The target is a polymerase beta nucleotidyltransferase domain-containing protein from Thermococcaceae.

Target sequence: MEIEEKIRKALEGHHEIIFAYLHGSFLVTEGFMDIDIAVYVDDSVRDYLEYELSLAVELERMIGKDVDVRVLNDAPPAFRYRAIKGKVILDRDPEVRLNFIERTVWEYLDYEPLERRMREEFLSSIKRV

Starting minibinder: DEEEEIRKELRRLLKMYEKVKEMLKDAEEDGDDEEIIEKLEEVIELLEQIMPQFYEELEEEEQ

A model of the two together, with the target as the first chain:
Amino acid sequence: MEIEEKIRKALEGHHEIIFAYLHGSFLVTEGFMDIDIAVYVDDSVRDYLEYELSLAVELERMIGKDVDVRVLNDAPPAFRYRAIKGKVILDRDPEVRLNFIERTVWEYLDYEPLERRMREEFLSSIKRV
Amino acid sequence: DEEEEIRKELRRLLKMYEKVKEMLKDAEEDGDDEEIIEKLEEVIELLEQIMPQFYEELEEEEQ
């Protein structure tokens, strides 16, 4: 609880973060645990790996525990799905977050309204040429 | 309007929830692999965890 509030306050200062989740083992009792944070960022972030490492160092210094940061924008569906099962700790744009949940669930299930999309794309690509 | 766009997305999520329940029913009737059934069940549990928020927000906007 105290750790979560420190993280939330720190993330609130990062205006490039649109929403963020705590996930993984953060729910276990104190004394050890790695803290897993997933963030969805705006277009001002150009290098996700550099961003992840920089933010992780900042948070580790603040809370004195190991922190793993991952950017959700280009993450695989399985990782994104695991992240959204966690606890949302920052949400500046609920529409964006809810849309992200929808896309993540469909991609996790490997679902698509394939019949309609394939028909439309096929017809468009041949154009009766 | 930001609130209207949020409500539209909540309705899309509710439609997805109903569709996933339908997919689970079909998968069980067709005897699909247990892995597929487990994925559908996991998704349903996730959506049910957040659905009280959907109903509360839609109910508040109902005039």
């Amino acid at each position: 609880m105290e750790i979560e509030e420190k993280i939330r306050k720190a993330l609130e200062g990062h205006h490039e973060i649109i929403f963020a989740y705590l996930h993984g083992s953060f729910l276990v009792t104190e004394g050890f645990m790695d803290i897993d944070i997933a963030v969805y960022v705006d277009d001002s972030v150009r290098d996700y790996l550099e961003y992840e490492l920089s933010l992780a160092v900042e948070l580790e210094r603040m809370i004195g525990k190991d922190v793993d940061v991952r950017v959700l924008n280009d993450a695989p569906p399985a990782f994104r799905y695991r992240a959204i099962k966690g606890k949302v700790i920052l949400d500046r744009d609920p529409e964006v977050r809810l849309n992200f949940i929808e896309r993540t669930v469909w991609e996790y299930l490997d679902y698509e309204p394939l019949e309609r999309r394939m028909r439309e794309e096929f017809l468009s690509s041949i154009k009766r040429v | 309007d930001e609130e209207e766009e949020i409500r539209k997305e909540l309705r899309r999520l509710l439609k997805m929830y109903e569709k996933v329940k339908e997919m689970l029913k079909d998968a069980e009737e067709d005897g699909d692999d247990e892995e597929i059934i487990e994925k559908l069940e996991e998704v349903i549990e996730l959506l049910e965890q957040i659905m009280p928020q959907f109903y509360e927000e839609l109910e508040e906007e109902e005039q």

All structures and binding effects described here come from computer prediction, not from laboratory measurement.

## Step 1

With the starting binder as the template, what does R12H+V20W do?

Result: Predicted binding is greatly reduced. In the template's first helix, R12 forms a salt bridge with target E102 and V20 rests against target W106. Histidine is mostly uncharged and tryptophan may crowd its neighbors, but the variant has no reliable placement from which to judge either idea.

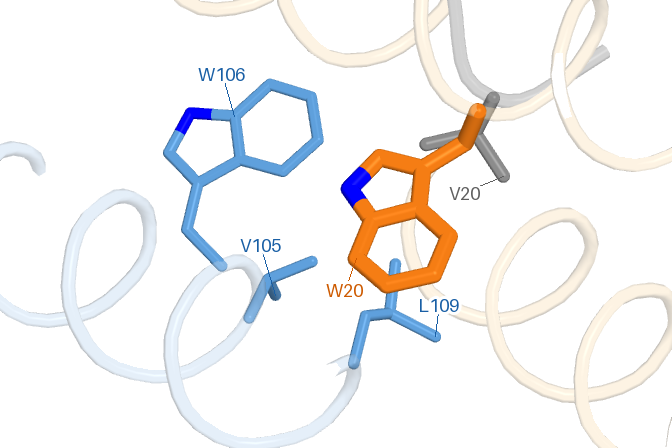
V20W is overlaid on the template's pose near target V105, W106 and L109, with the old side chain gray, the new one orange and target residues blue. Each close-up shows one of several predicted models, with close polar atoms joined by dashes; the description keeps to bonds found in a majority of the models.

## Step 2

How does E9D+L46Y compare with the template?

Result: It ranks worse. On the binder's second helix, Y46 keeps leucine's contacts with target Y81, I84 and K85 and adds I101. On the first, the shorter D9 loses target N99 and sits near the like-charged E95, while binder E5, I6 and L10 lose contacts. Loosening of the first helix may outweigh the ring's added reach.

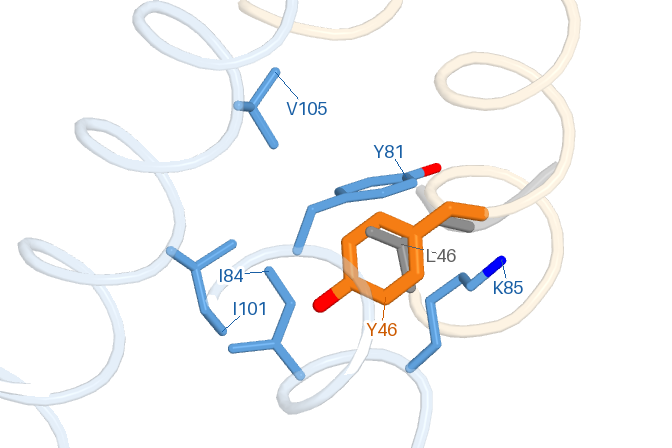
L46Y is shown with target Y81, I84, K85, I101 and V105.

## Step 3

What follows from M16L+L40A?

Result: The pair is predicted to be highly damaging. Binder L16 meets target E102, V105 and W106 just as methionine does, but A40 no longer reaches target L109. Binder V20 also leaves target W106, and binder L46 leaves target K85. Lost hydrophobic packing is a plausible cause, though neither swap is tested alone.

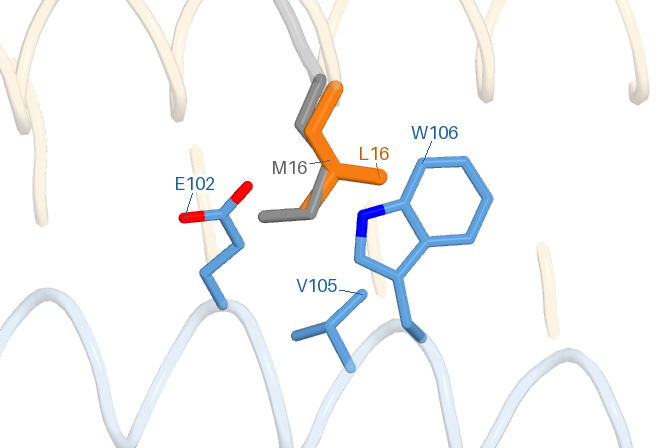
M16L appears by target E102, V105 and W106, with the old binder overlaid on the new pose.

## Step 4

Does E9V+L13H change anything?

Result: Predicted binding is essentially unchanged, and the template stays. Binder V9 keeps target L98 and N99 without placing a negative charge near target E102. Binder H13 gives up target E102, but touches I101 and hydrogen-bonds to the backbone of L98. Such gains may offset binder E5 and I6 parting from target E95.

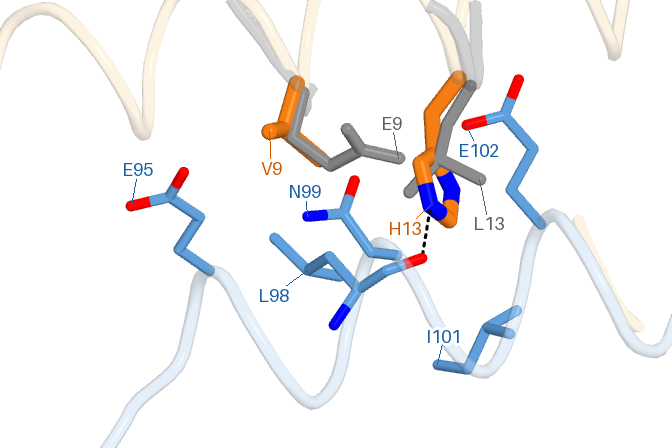
E9V and L13H are shown with target E95, L98, N99, I101 and E102.

## Step 5

What about L13K+E42A?

Result: This variant ranks far worse and cannot be placed with confidence. In the template, L13 lies against target L98 and E102, while E42 hydrogen-bonds to target Y108 and, through a backbone bond, to Y81. Lysine may bring a charge into a partly buried site, and alanine has no polar side chain; either could contribute.

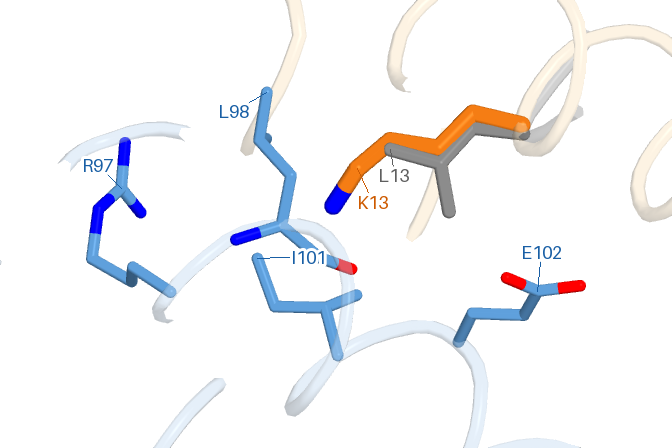
L13K is overlaid on the template's pose near target R97, L98, I101 and E102.

## Step 6

How does the binder fare with E5T+I6T?

Result: The swaps are predicted to diminish binding. Template E5 touches target E95 despite their like charges, and I6 covers target P94 and E95. Neither threonine holds a lasting contact. Binder E9 moves toward that patch and binder L10 loses target L98, suggesting that the start of the helix sits differently with these small polar residues.

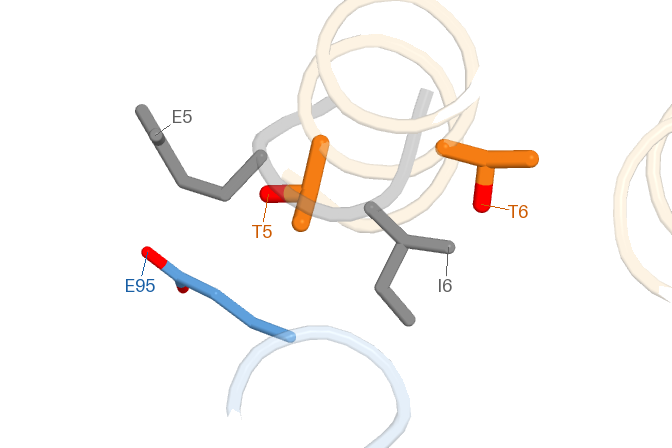
E5T and I6T appear near target E95, with the old binder overlaid on the new pose.

## Step 7

What is the effect of E5Q+L13F+L46I?

Result: Predicted binding is sharply reduced. Glutamine removes a charge beside target E95, phenylalanine adds bulk where binder L13 meets target L98, and isoleucine changes the branching where binder L46 meets target Y81, I84 and K85. No dependable pose emerges, so contacts cannot show which change matters.

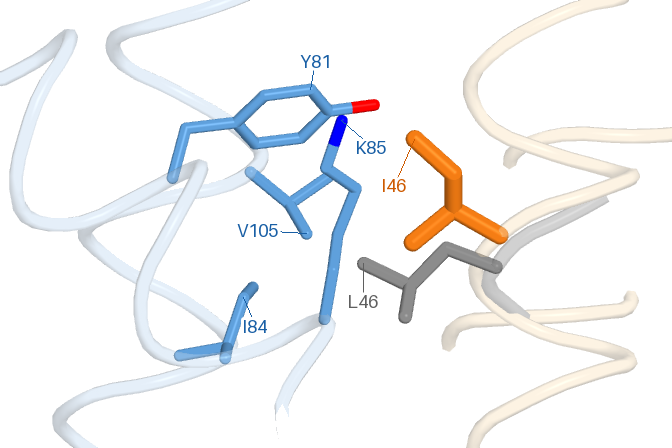
L46I is shown with target Y81, I84, K85 and V105.

## Step 8

Where does I6V+R12E+F54A rank?

Result: The trio is predicted to be tolerated, and the template is kept. Binder V6 holds target E95 but loses P94, E12 replaces the salt bridge to target E102 with a like-charge pairing, and A54 lets go of target L98. Neither the bridge nor the ring at binder position 54 appears essential.

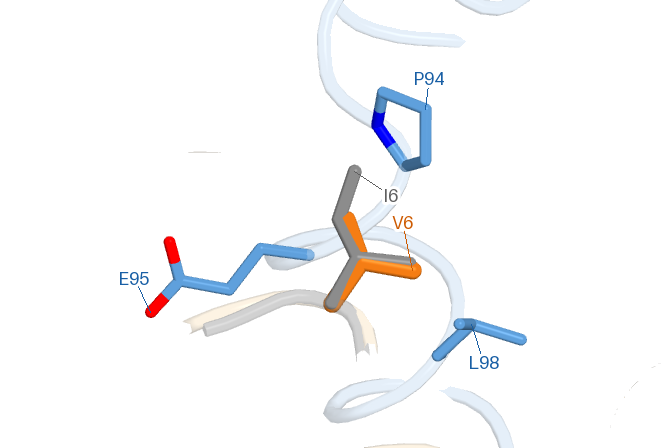
I6V is shown with target P94, E95 and L98.

## Step 9

What happens with L10I+K39L?

Result: These swaps are predicted to be very damaging, and the binder's position becomes uncertain. Template L10 touches target L98, and K39 lies along target Y108. Isoleucine branches nearer the backbone and suits helices less well than leucine, while the second swap removes both length and charge. The cause remains unresolved.

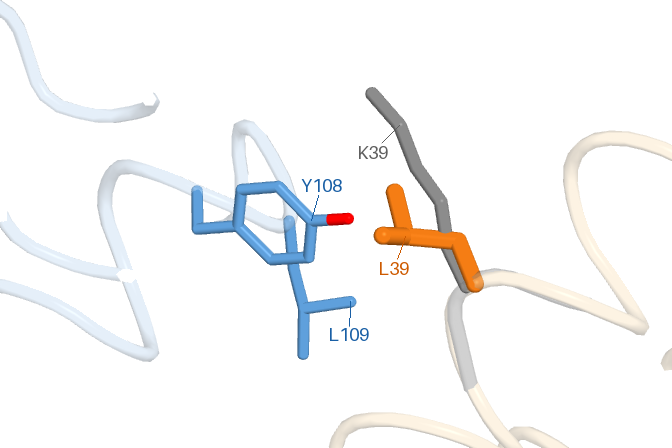
K39L is overlaid on the template's pose near target Y108 and L109.

## Step 10

How does E5R+K19L affect the interface?

Result: Predicted binding is much reduced. Arginine could in principle pair with target E95, yet binder R5 only grazes target P94. Binder L19 loses lysine's contact with target W106, and the whole binder shifts. A more hydrophobic residue does not guarantee better packing, perhaps because lysine's long chain supplies reach that leucine lacks.

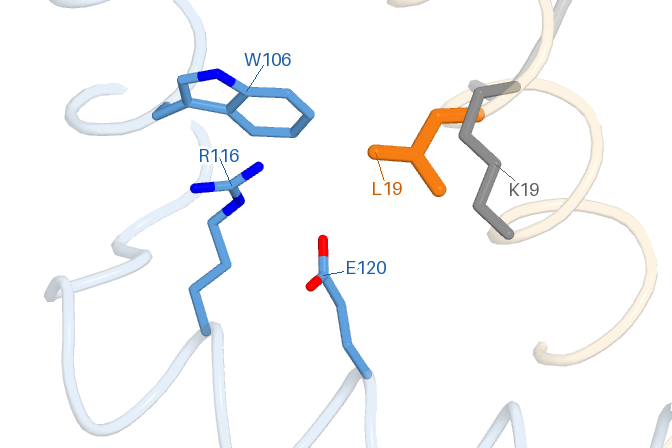
K19L appears near target W106, R116 and E120, with the old binder overlaid on the new pose.

## Step 11

What does E9Q+L40A+L46Q bring?

Result: It ranks far worse. Binder Q9 gains hydrogen bonds to target E102 and the backbone of L98. However, binder A40 only brushes target L109, and Q46 keeps target K85 while losing Y81 and I84. The new polar bonds apparently cannot make up for thinner hydrophobic packing along the second helix.

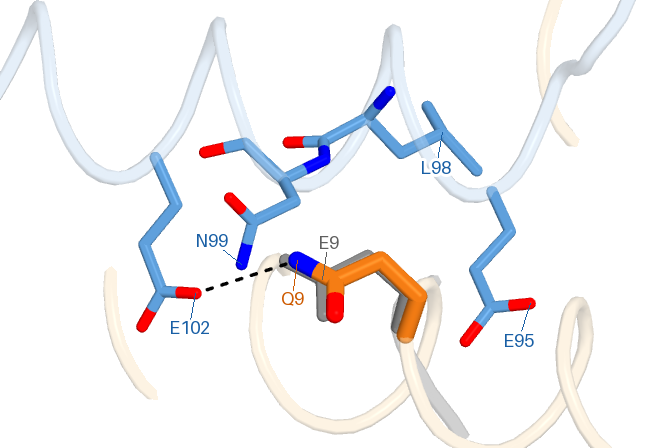
E9Q is shown with target E95, L98, N99 and E102.

## Step 12

And K19F+L40A+L46Q?

Result: This combination is predicted to diminish binding severely, with no trustworthy pose. It replaces the lysine against target W106 and again removes the leucines facing target L109 and the Y81/I84 patch. Sharing L40A+L46Q with step 11 casts suspicion on that pair without clearing K19F.

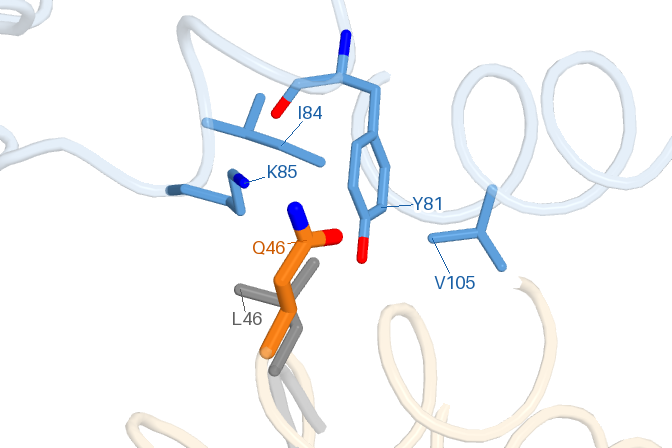
L46Q is overlaid on the template's pose near target Y81, I84, K85 and V105.

## Step 13

What comes of L46F+F54S?

Result: Predicted binding is improved, and this variant becomes the template. Binder F46 keeps target Y81, I84 and K85 and extends to I101 and V105, while S54 releases target L98. Binder K39 gains target L109 and a hydrogen bond to the backbone of Y108, although binder E42 and V43 lose contacts.

Better filling of the hydrophobic patch by F46 is the likely explanation, since shrinking binder F54 brings no gain in step 8. Tyrosine reaches similarly in step 2, but its hydroxyl or the accompanying E9D may carry a cost.

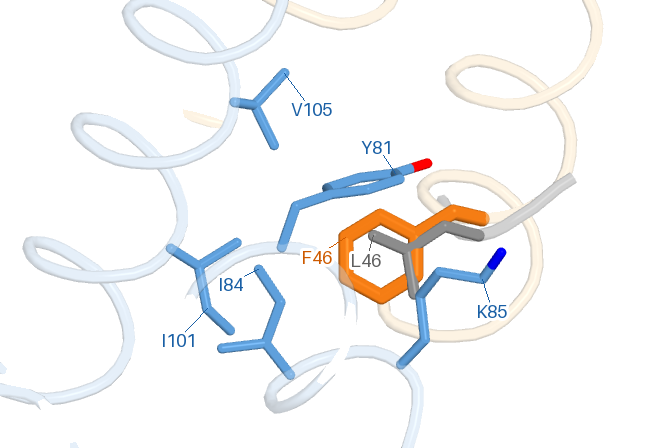
L46F is shown with target Y81, I84, K85, I101 and V105.

## Step 14

How does E5D+L10T perform on this template?

Result: It ranks worse. The shorter binder D5 leaves target E95, and the polar T10 leaves target L98. Binder I6 and E9 also lose contacts, although R12 finds target L98 and N99. As in step 6, smaller residues seem to unsettle the start of the first helix.

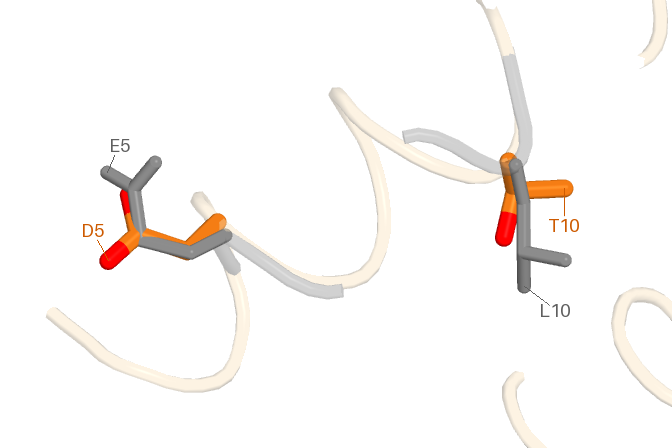
E5D and L10T are shown with the old binder overlaid on the new pose and no target residue near enough to draw.

## Step 15

What does K19Q+I36W+E42D do?

Result: The swaps are predicted to boost binding and are carried forward as the new template. Binder Q19 stays against target W106, and W36 reaches target L109 where isoleucine has no stable contact. Binder D42 keeps the salt bridge to target K85 that E42 makes in the previous template, and adds hydrogen bonding to target Y81. Binder M23 loses target Y111. The larger ring and shorter acid may both help, but their effects are not separated.

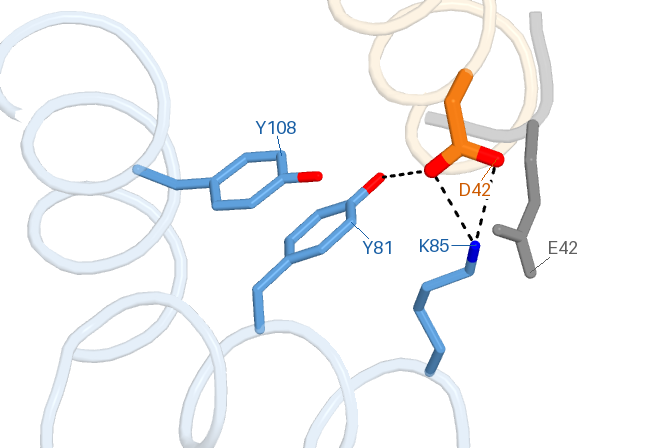
E42D is shown with target Y81, K85 and Y108.

## Step 16

Does D33P+K39M make a difference?

Result: Predicted binding is about unchanged, so the template stands. In the binder's loop, P33 gives up a salt bridge to target R116. Binder M39 still lies on target Y108, but loses the hydrogen bond to its backbone and the contacts with target L109 and E112. These interactions seem to contribute little.

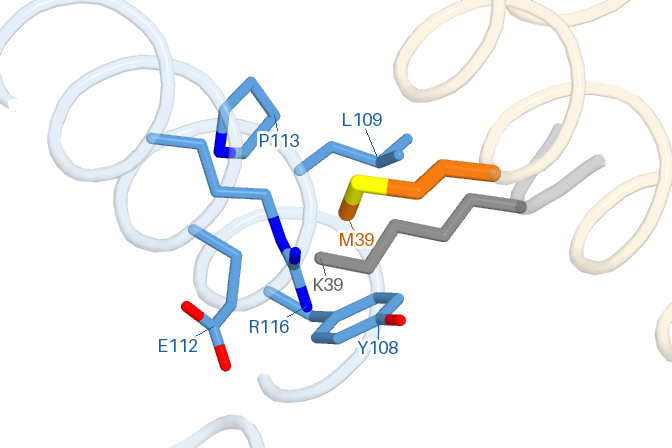
K39M is shown with target Y108, L109, E112, P113 and R116.

## Step 17

How does K39M+E57K+E59A fare?

Result: It is predicted to be tolerated and does not replace the template. Binder M39 touches target Y108 and L109, again without the hydrogen bond or target E112. Binder positions 57 and 59 make no lasting target contact before or after, which may explain why altering their charges matters little.

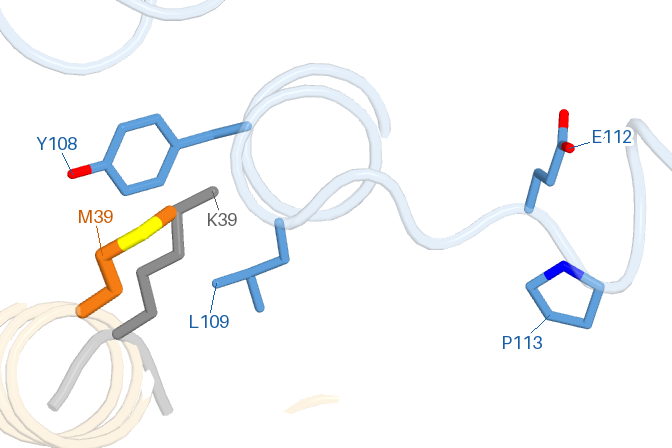
K39M is shown with target Y108, L109, E112 and P113.

## The resulting design

The best design overall comes from step 15 and carries K19Q+I36W+E42D+L46F+F54S. It ranks far better than the starting binder, and its interface is predicted with confidence.

Final sequence: DEEEEIRKELRRLLKMYEQVKEMLKDAEEDGDDEEWIEKLEDVIEFLEQIMPQSYEELEEEEQ

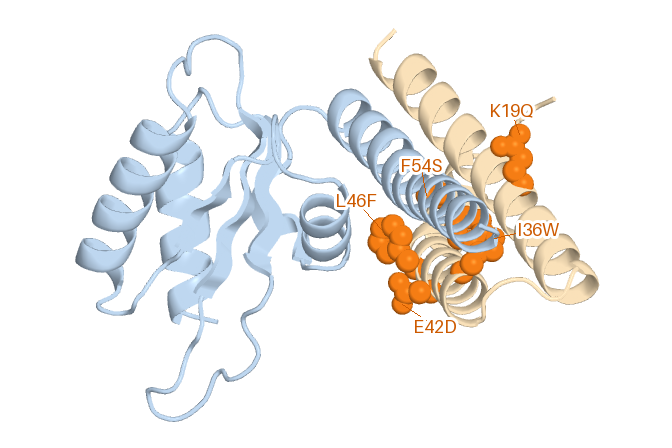
The final complex shows the target in pale blue, the binder in pale orange and the side chains that differ from the start as orange spheres.

## What the target wants

The predictions favor two helices laying hydrophobic side chains across the target's helical face. On the binder's second helix, they favor phenylalanine at 46 against target Y81, I84, K85 and I101, with V43 and L40 covering target L109. W36 extends that cover, and a short acid at 42 pairs with target Y81 and K85. Binder position 39 accepts a long chain, lysine or methionine, along target Y108.

On the first helix, the favored arrangement keeps binder I6 by target P94, L10 and L13 on target L98, and M16, Q19, V20 and M23 around target W106. Valine at 6 and histidine at 13 are tolerated in the combinations tried. The salt bridges from binder R12 and D33 appear dispensable, as does a ring at 54.

The predictions argue against alanine at binder position 40, glutamine at 46, and small polar residues at 5, 6 and 10. Because swaps always come in groups, these warnings are inferences, but together they favor preserving hydrophobic coverage over adding individual polar bonds.